Client: How does a binder grip a surface that mixes charged side chains with exposed hydrophobic ones? My target is an MBL fold metallo-hydrolase from an Acidobacteriota bacterium, possibly one domain of it, and my binder is a nanobody.

Target: MIVTGDIFNSTSYPLIDVRAGGSVRGEIAALNNILDKTVSWRQEGGTMIIPGHGRLSNEWEVTEYRDMMVIIRDRVQAMMSKGATLQQVLAAKVSADYDARFGSNSGPWTTAMFIEAVYTSLKE

Starting nanobody: EVQLVESGGGLVQAGGSLRLFCAASGFTVSDYYMAWLRQAPGKRREWVALISILGVISYADSVKDRFTISRDNAKNTVSLQMNSLKPEDTAIYFCARRIGGTFDLWGQGTQVTVSS

Folding the sequences together gives this model.
Amino acid sequence: MIVTGDIFNSTSYPLIDVRAGGSVRGEIAALNNILDKTVSWRQEGGTMIIPGHGRLSNEWEVTEYRDMMVIIRDRVQAMMSKGATLQQVLAAKVSADYDARFGSNSGPWTTAMFIEAVYTSLKE
Amino acid sequence: EVQLVESGGGLVQAGGSLRLFCAASGFTVSDYYMAWLRQAPGKRREWVALISILGVISYADSVKDRFTISRDNAKNTVSLQMNSLKPEDTAIYFCARRIGGTFDLWGQGTQVTVSS
């Protein structure tokens, strides 16, 4: 059993606190480390992964989450390489295809806050 | 020494307005997520409003469109403008700093009482 805390959450974007040393690159690295430690267990249902929120998950859900993070990172990076501001990145809705599952427009960790954290961590 | 001090609480009639202030010392408010939370009698403390490092804002649904969080970087303060107040807004209001998903620094709180 692997407990992932806030690194993987089956129903929300990960909390990335740049001030506390978090980054989009660090999140992807942490997800890759989880996947490296996960035992594929087709006959017995795989290694159970306990997310910070939501139900128990398996290896392919973590793989989808990591791939989502890579895609969002690459979208934000591409806009920044052309000089986009945070406001321009937010307006482009770079995570829209994931927002129904992982996004929020209210609460203490919104989609906008998540995109801000991605943007800020890439600006370093 | 790091510190948060709230002010501006008081008694107000339903439908009225009140502005809360949070003065920070020992750190810069724009370097952190800053929040207002509240605790009504017999209830758990709940977050009310949050402002991020670059100014992205979120509100609890119960106060959305009535409350406005703002930050004055020159004065190193965070404010909460509360309009259209209801008796259910009666609570002790706290200013807090957030690091790593956790509120690690709190003020002493300021009482807001809304009379019907």

Consultant: It has to cover the greasy parts while giving polar groups partners in place of water. Here the target presents Pro108, Trp109 and Met113 alongside charged Asp17, Arg19 and Glu116. Numbering is sequential along each chain, not an antibody scheme. All structures and changes in binding come from computation, not measurement.

Client: What does Tyr33Trp/Leu54Asn/Ser58Val do to the nanobody?

Consultant: It comes out behind the start in the prediction, with no reliable placement on the target. Originally, Tyr33 lies against the target's Trp109 and Met113, Leu54 meets Leu86 and Glu116, and Ser58 hydrogen-bonds to the Gly107 backbone. Valine cannot make that side-chain bond, but any of the three substitutions could be responsible.

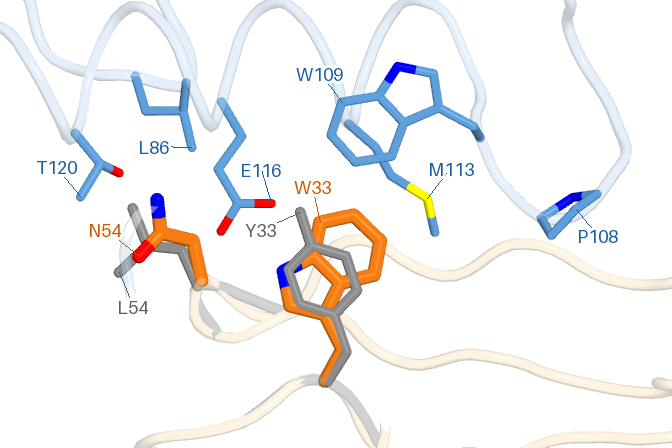
Leu54Asn and Tyr33Trp, overlaid on the earlier pose near Leu86, Trp109 and Met113, with old side chains gray, new ones orange and target residues blue. In every panel, a dashed line is a polar contact in that particular model; some don't hold up in repeat predictions, and the text doesn't count them.

Client: And Ile57Thr, in CDR2?

Consultant: It is predicted to impair binding. Ile57 only grazes the target's Met113, yet the mutant has no dependable binding geometry. So faint a contact does not explain the result.

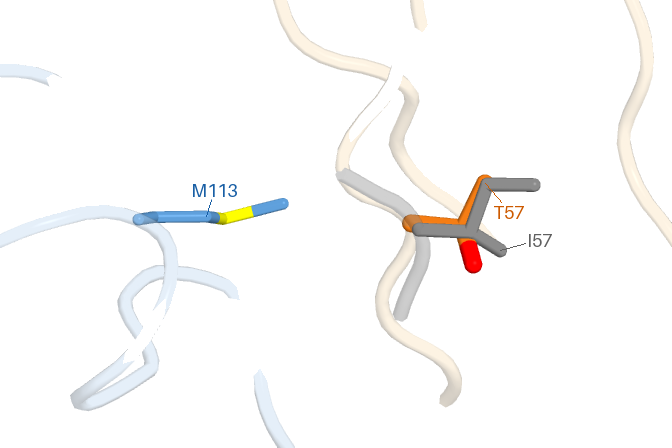
Ile57Thr beside the target's Met113.

Client: What about Leu50Tyr?

Consultant: Predicted affinity falls. Leu50, in CDR2, rests against the target's Pro108 and Met113, whereas the tyrosine mutant cannot be placed with confidence. Leucine's size and shape may suit that nonpolar patch particularly well.

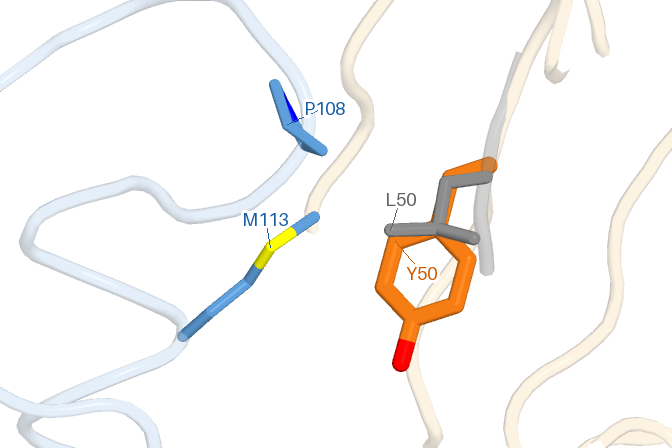
Leu50Tyr with the target's Pro108 and Met113.

Client: How does Ile53Pro/Val56Ile fare?

Consultant: It comes out far ahead in the prediction and becomes the best design so far. Ile53 skims the target's Arg19 and Glu116, and proline skims only Glu116. Ile56 keeps valine's contacts with Ala112, Met113 and Glu116. Proline may stiffen CDR2 while isoleucine's extra carbon covers more of the helix, but their contributions cannot be separated.

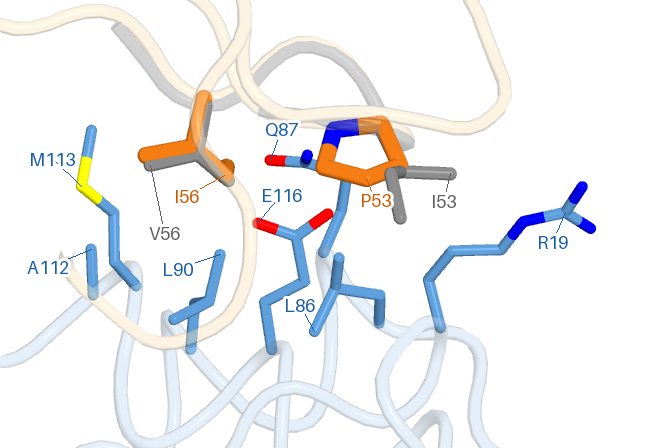
Val56Ile and Ile53Pro near the target's Ala112, Met113 and Glu116.

Client: With those carried forward, what does Gly101Arg do?

Consultant: Predicted affinity is essentially unchanged, so it is not kept. Glycine in CDR3 hardly reaches the target's Leu15, while arginine lies against it and forms a salt bridge with Asp6. However, the binder's Tyr32 loses its hydrogen bond to Arg19, which may cancel the gain.

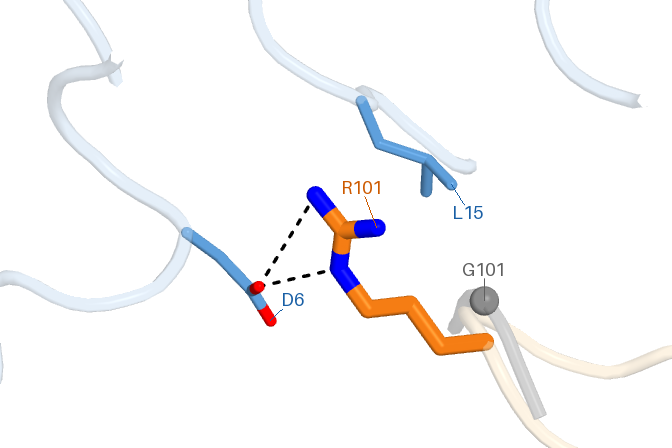
Gly101Arg with the target's Asp6 and Leu15.

Client: What happens with Tyr33Arg/Gly100Leu/Gly101Ser?

Consultant: Predicted affinity falls sharply, and no credible complex emerges. The mutant replaces the ring against the target's Trp109 and Met113 with a charged chain. It also removes two flexible glycines, including Gly100, whose backbone hydrogen-bonds to Asp17. Either change could be costly.

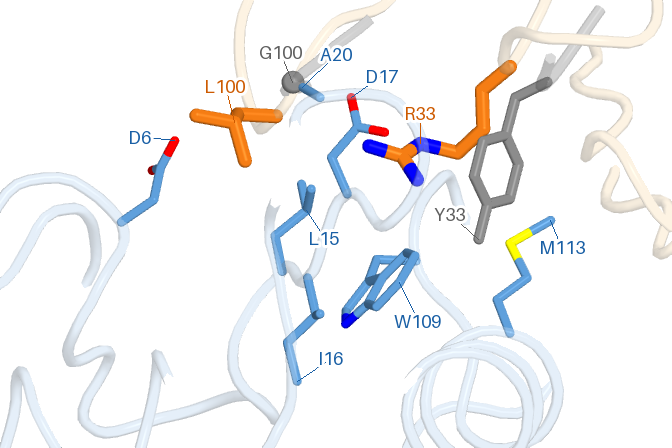
Tyr33Arg and Gly100Leu near the target's Asp17, Trp109 and Met113.

Client: And Leu50Met/Leu54Val?

Consultant: That pair lands far behind in the prediction, without a trustworthy pose. Both residues stay hydrophobic, but methionine is more flexible than the leucine against the target's Pro108 and Met113, and valine is shorter than the one reaching Leu86. Shape probably matters at one or both.

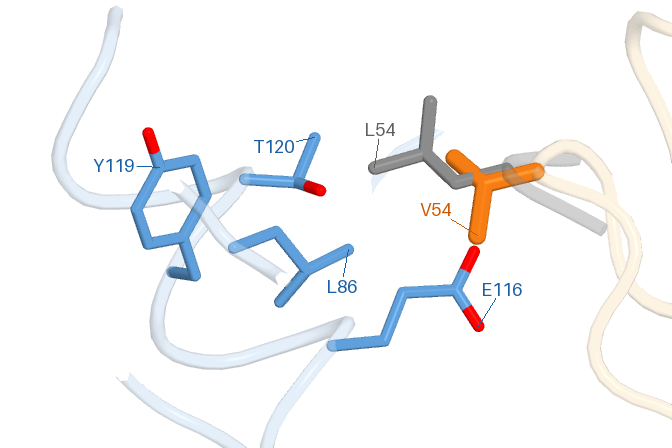
Leu54Val near the target's Leu86 and Glu116.

Client: What about Ile99Leu, in CDR3?

Consultant: It is predicted to improve binding and joins the best design so far. Isoleucine here only brushes the target's Asp17 and Ala20, while leucine settles against Arg19 and Ala20. Moving the branch one carbon outward seems to fit this helix better.

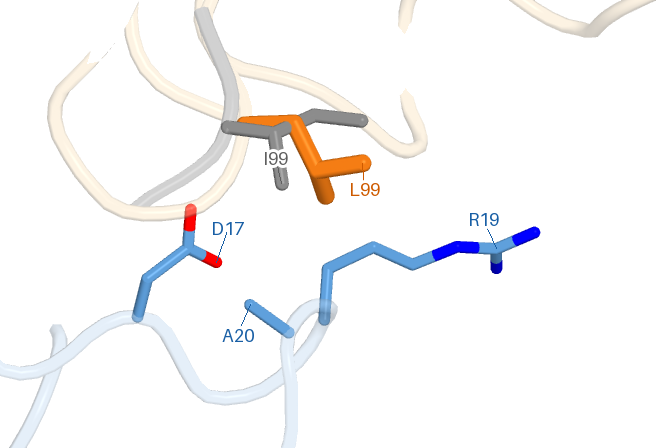
Ile99Leu with the target's Asp17, Arg19 and Ala20.

Client: How does Gly55Tyr/Ser58Ile compare?

Consultant: It is predicted to impair binding severely. Tyr55, like glycine, scarcely meets the target's Glu116. Ile58 touches Ser106, Thr110 and Met113 but gives up serine's hydrogen bond to the Gly107 backbone. That trade may be poor, or CDR2 may need glycine's freedom to turn.

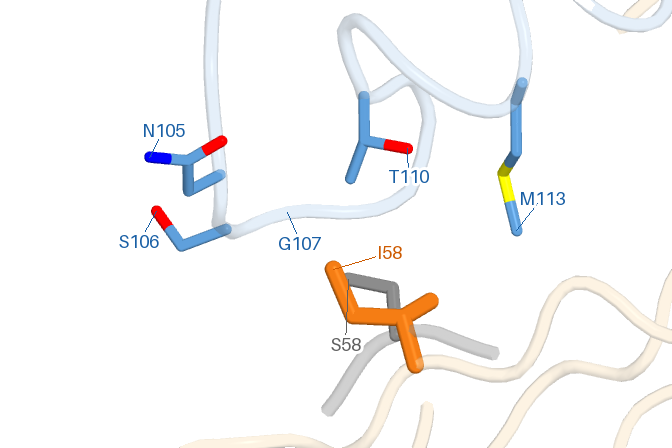
Ser58Ile near the target's Ser106, Gly107, Thr110 and Met113.

Client: And Gly100Ile alone?

Consultant: Predicted affinity drops steeply, and the pose becomes uncertain. Gly100 brings its backbone close enough to hydrogen-bond with the target's Asp17. A bulky side chain may crowd that approach or distort CDR3.

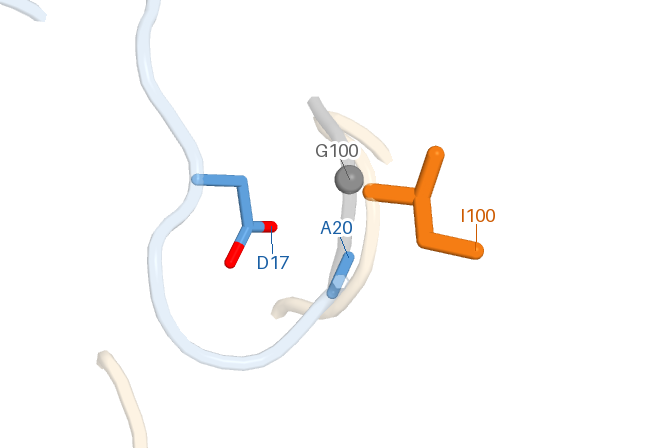
Gly100Ile beside the target's Asp17 and Ala20.

Client: What does Leu50Arg/Pro53Met/Arg98Leu give?

Consultant: A mutant far behind in the prediction, with no convincing placement. It puts a charge where Leu50 meets the target's Pro108 and Met113, frees the backbone at binder position 53, and removes the arginine that hydrogen-bonds to the Pro108 backbone. None can be singled out.

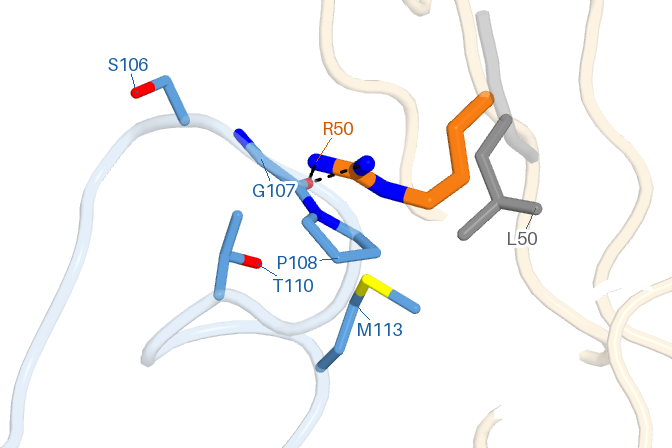
Leu50Arg near the target's Pro108 and Met113.

Client: What about Pro53Phe/Leu99Ile?

Consultant: Predicted affinity falls a long way. Phe53 reaches the target's Val18, Arg19, Glu116 and Thr120, but Ile99 returns to glancing contacts. The binder's Asp31 also loses its salt bridge to Arg19, and Tyr32 its hydrogen bond. The ring may gain surface at the expense of those polar links, though undoing Ile99Leu probably contributes.

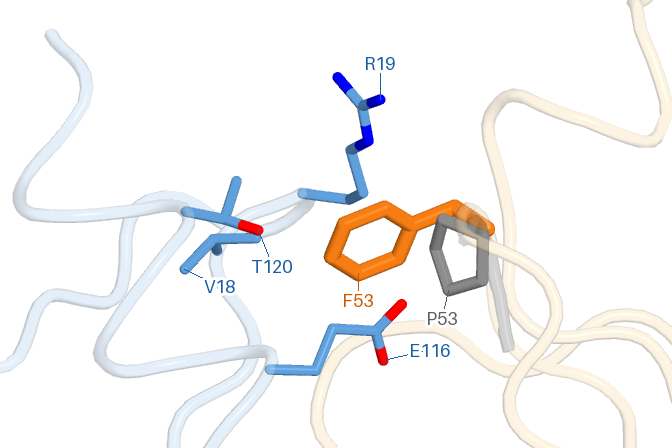
Pro53Phe among the target's Val18, Arg19, Glu116 and Thr120.

Client: And Tyr32Ile/Leu50Phe/Gly100Arg?

Consultant: These are predicted to impair binding greatly. Ile32 still touches the target's Arg19 but lacks tyrosine's hydrogen bond, and Phe50 keeps Pro108 but loses Met113. Arg100 retains the backbone bond to Asp17 and adds contact with Ala20, so a side chain there need not break that bond.

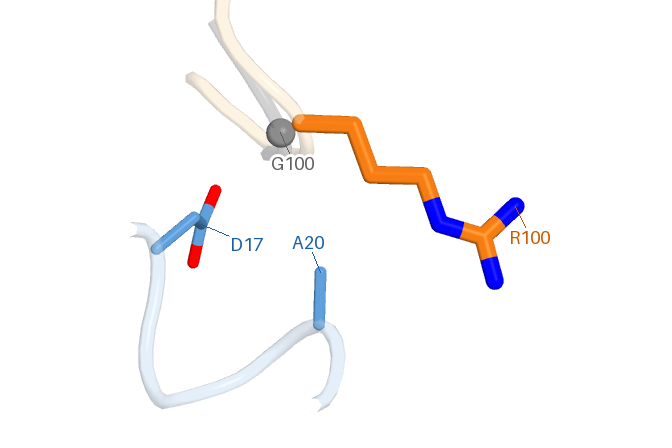
Gly100Arg with the target's Asp17 and Ala20.

Client: How does Tyr33Phe/Leu54Val do?

Consultant: It comes out behind in the prediction. Phe33 still meets the target's Trp109 and Met113, and Val54 keeps Leu86 and Glu116, including the backbone hydrogen bond to the latter. With the same partners throughout, the contacts leave the loss unexplained.

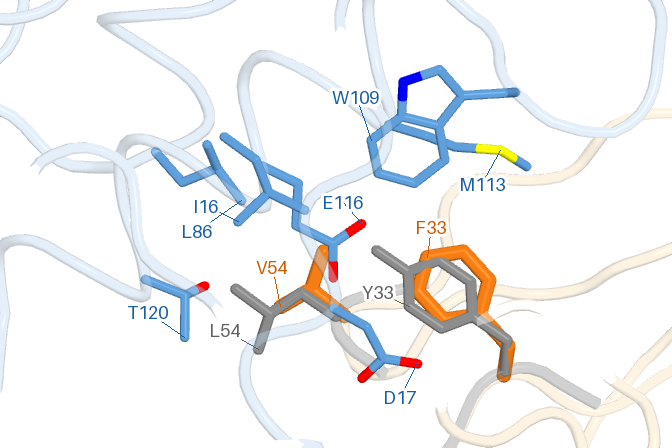
Tyr33Phe and Leu54Val near the target's Leu86, Trp109, Met113 and Glu116.

Client: What happens with Ser52Thr/Gly101Arg/Phe103Tyr?

Consultant: Predicted affinity rises, making this the best design so far. Thr52 keeps serine's hydrogen bond to the target's Glu116 and, with its extra methyl, nestles against Met113 and Glu116. Arg101 again reaches Asp6 and Leu15, while position 103 makes no lasting contact with either ring.

Elsewhere, the binder's Tyr33 exchanges Met113 for Asp17, Leu54 gains Tyr119, and Leu50 loses Pro108. Gly101Arg alone is neutral in an earlier background, so the credit stays with the trio.

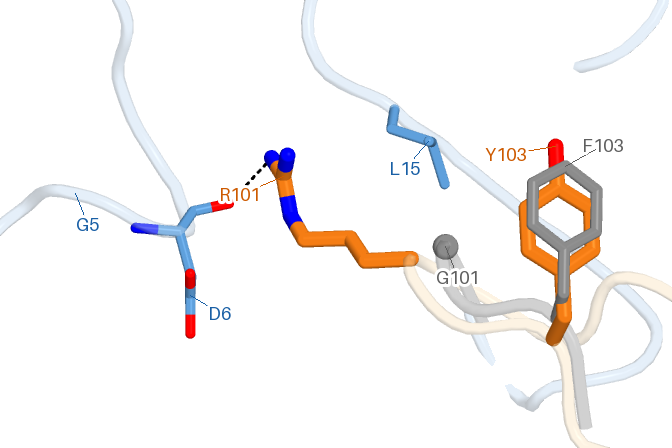
Gly101Arg and Phe103Tyr, shown with the target's Gly5, Asp6 and Leu15.

Client: And Tyr32Glu/Pro53Lys/Arg98Trp on top of that?

Consultant: It falls far behind in the prediction, and its position on the target is unresolved. Glutamate could in principle pair with the target's Arg19, but it lacks the ring that Tyr32 lays against that residue. The proline goes too, as does Arg98's bond to the Pro108 backbone, so the cause is unclear.

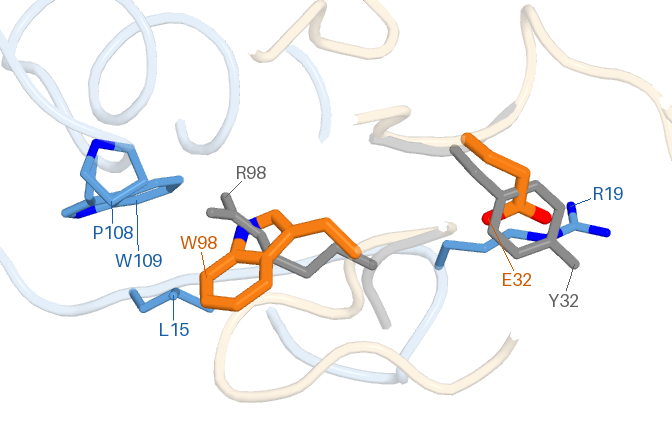
Arg98Trp and Tyr32Glu, overlaid on the earlier pose near the target's Arg19, Pro108 and Trp109.

Client: What about Asp31Glu/Tyr32Leu, in CDR1?

Consultant: Predicted affinity falls heavily. Glu31 preserves the salt bridge to the target's Arg19 and adds a backbone hydrogen bond, but Leu32 touches Arg19 without tyrosine's hydrogen bond. The binder's Leu99 also loses Arg19, and Leu54 loses Tyr119. Tyr32 may help organize this region, although it is never changed alone.

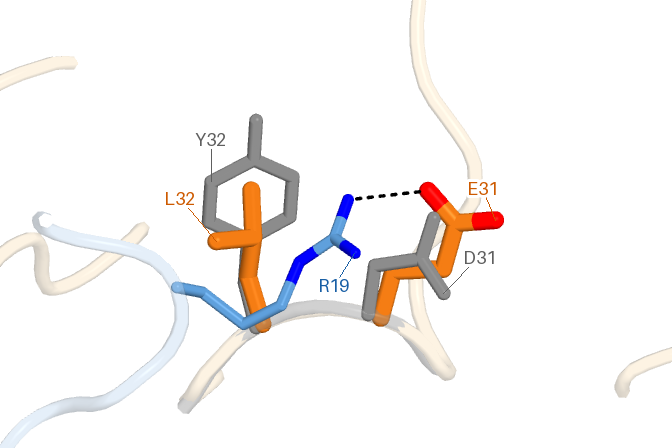
Asp31Glu and Tyr32Leu around the target's Arg19.

Client: Which design is best overall?

Consultant: The one carrying Ser52Thr/Ile53Pro/Val56Ile/Ile99Leu/Gly101Arg/Phe103Tyr. It comes out far ahead of the start in the prediction, with a confidently modelled interface.

Final nanobody: EVQLVESGGGLVQAGGSLRLFCAASGFTVSDYYMAWLRQAPGKRREWVALITPLGIISYADSVKDRFTISRDNAKNTVSLQMNSLKPEDTAIYFCARRLGRTYDLWGQGTQVTVSS

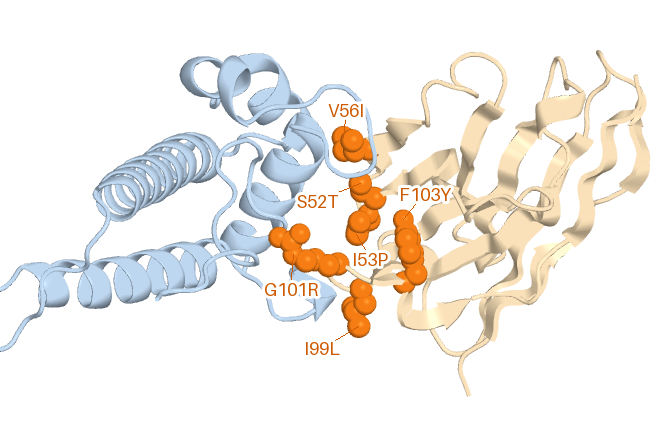
The whole final complex, with the target pale blue, the binder pale orange and side chains that differ from the start as orange spheres.

Client: So what does this target want from a binder?

Consultant: Along the target helix bearing Met113 and Glu116, the predictions favor aliphatic side chains in CDR2, namely Leu50, Leu54 and Ile56, with a small hydroxyl at Thr52 and a proline at 53. For the target's Gly107 to Trp109 loop, they favor keeping the rings of Tyr33 and framework Trp47, plus Ser58 and Arg98 as hydrogen-bond partners for its backbone.

The target's Arg19 is best served by the binder's acidic Asp31, Tyr32's ring and hydroxyl, and nonpolar Leu99. Glycine remains the choice at 100, beside Asp17, and Arg101 can pair with Asp6, though that alone brings no predicted gain.

The predictions argue against tyrosine at 50, threonine at 57 and isoleucine at 100. Less directly, since the evidence comes from combined substitutions, they discourage shortening Leu54, replacing Tyr32 or Tyr33, and trading hydrogen bonds for extra hydrophobic contact.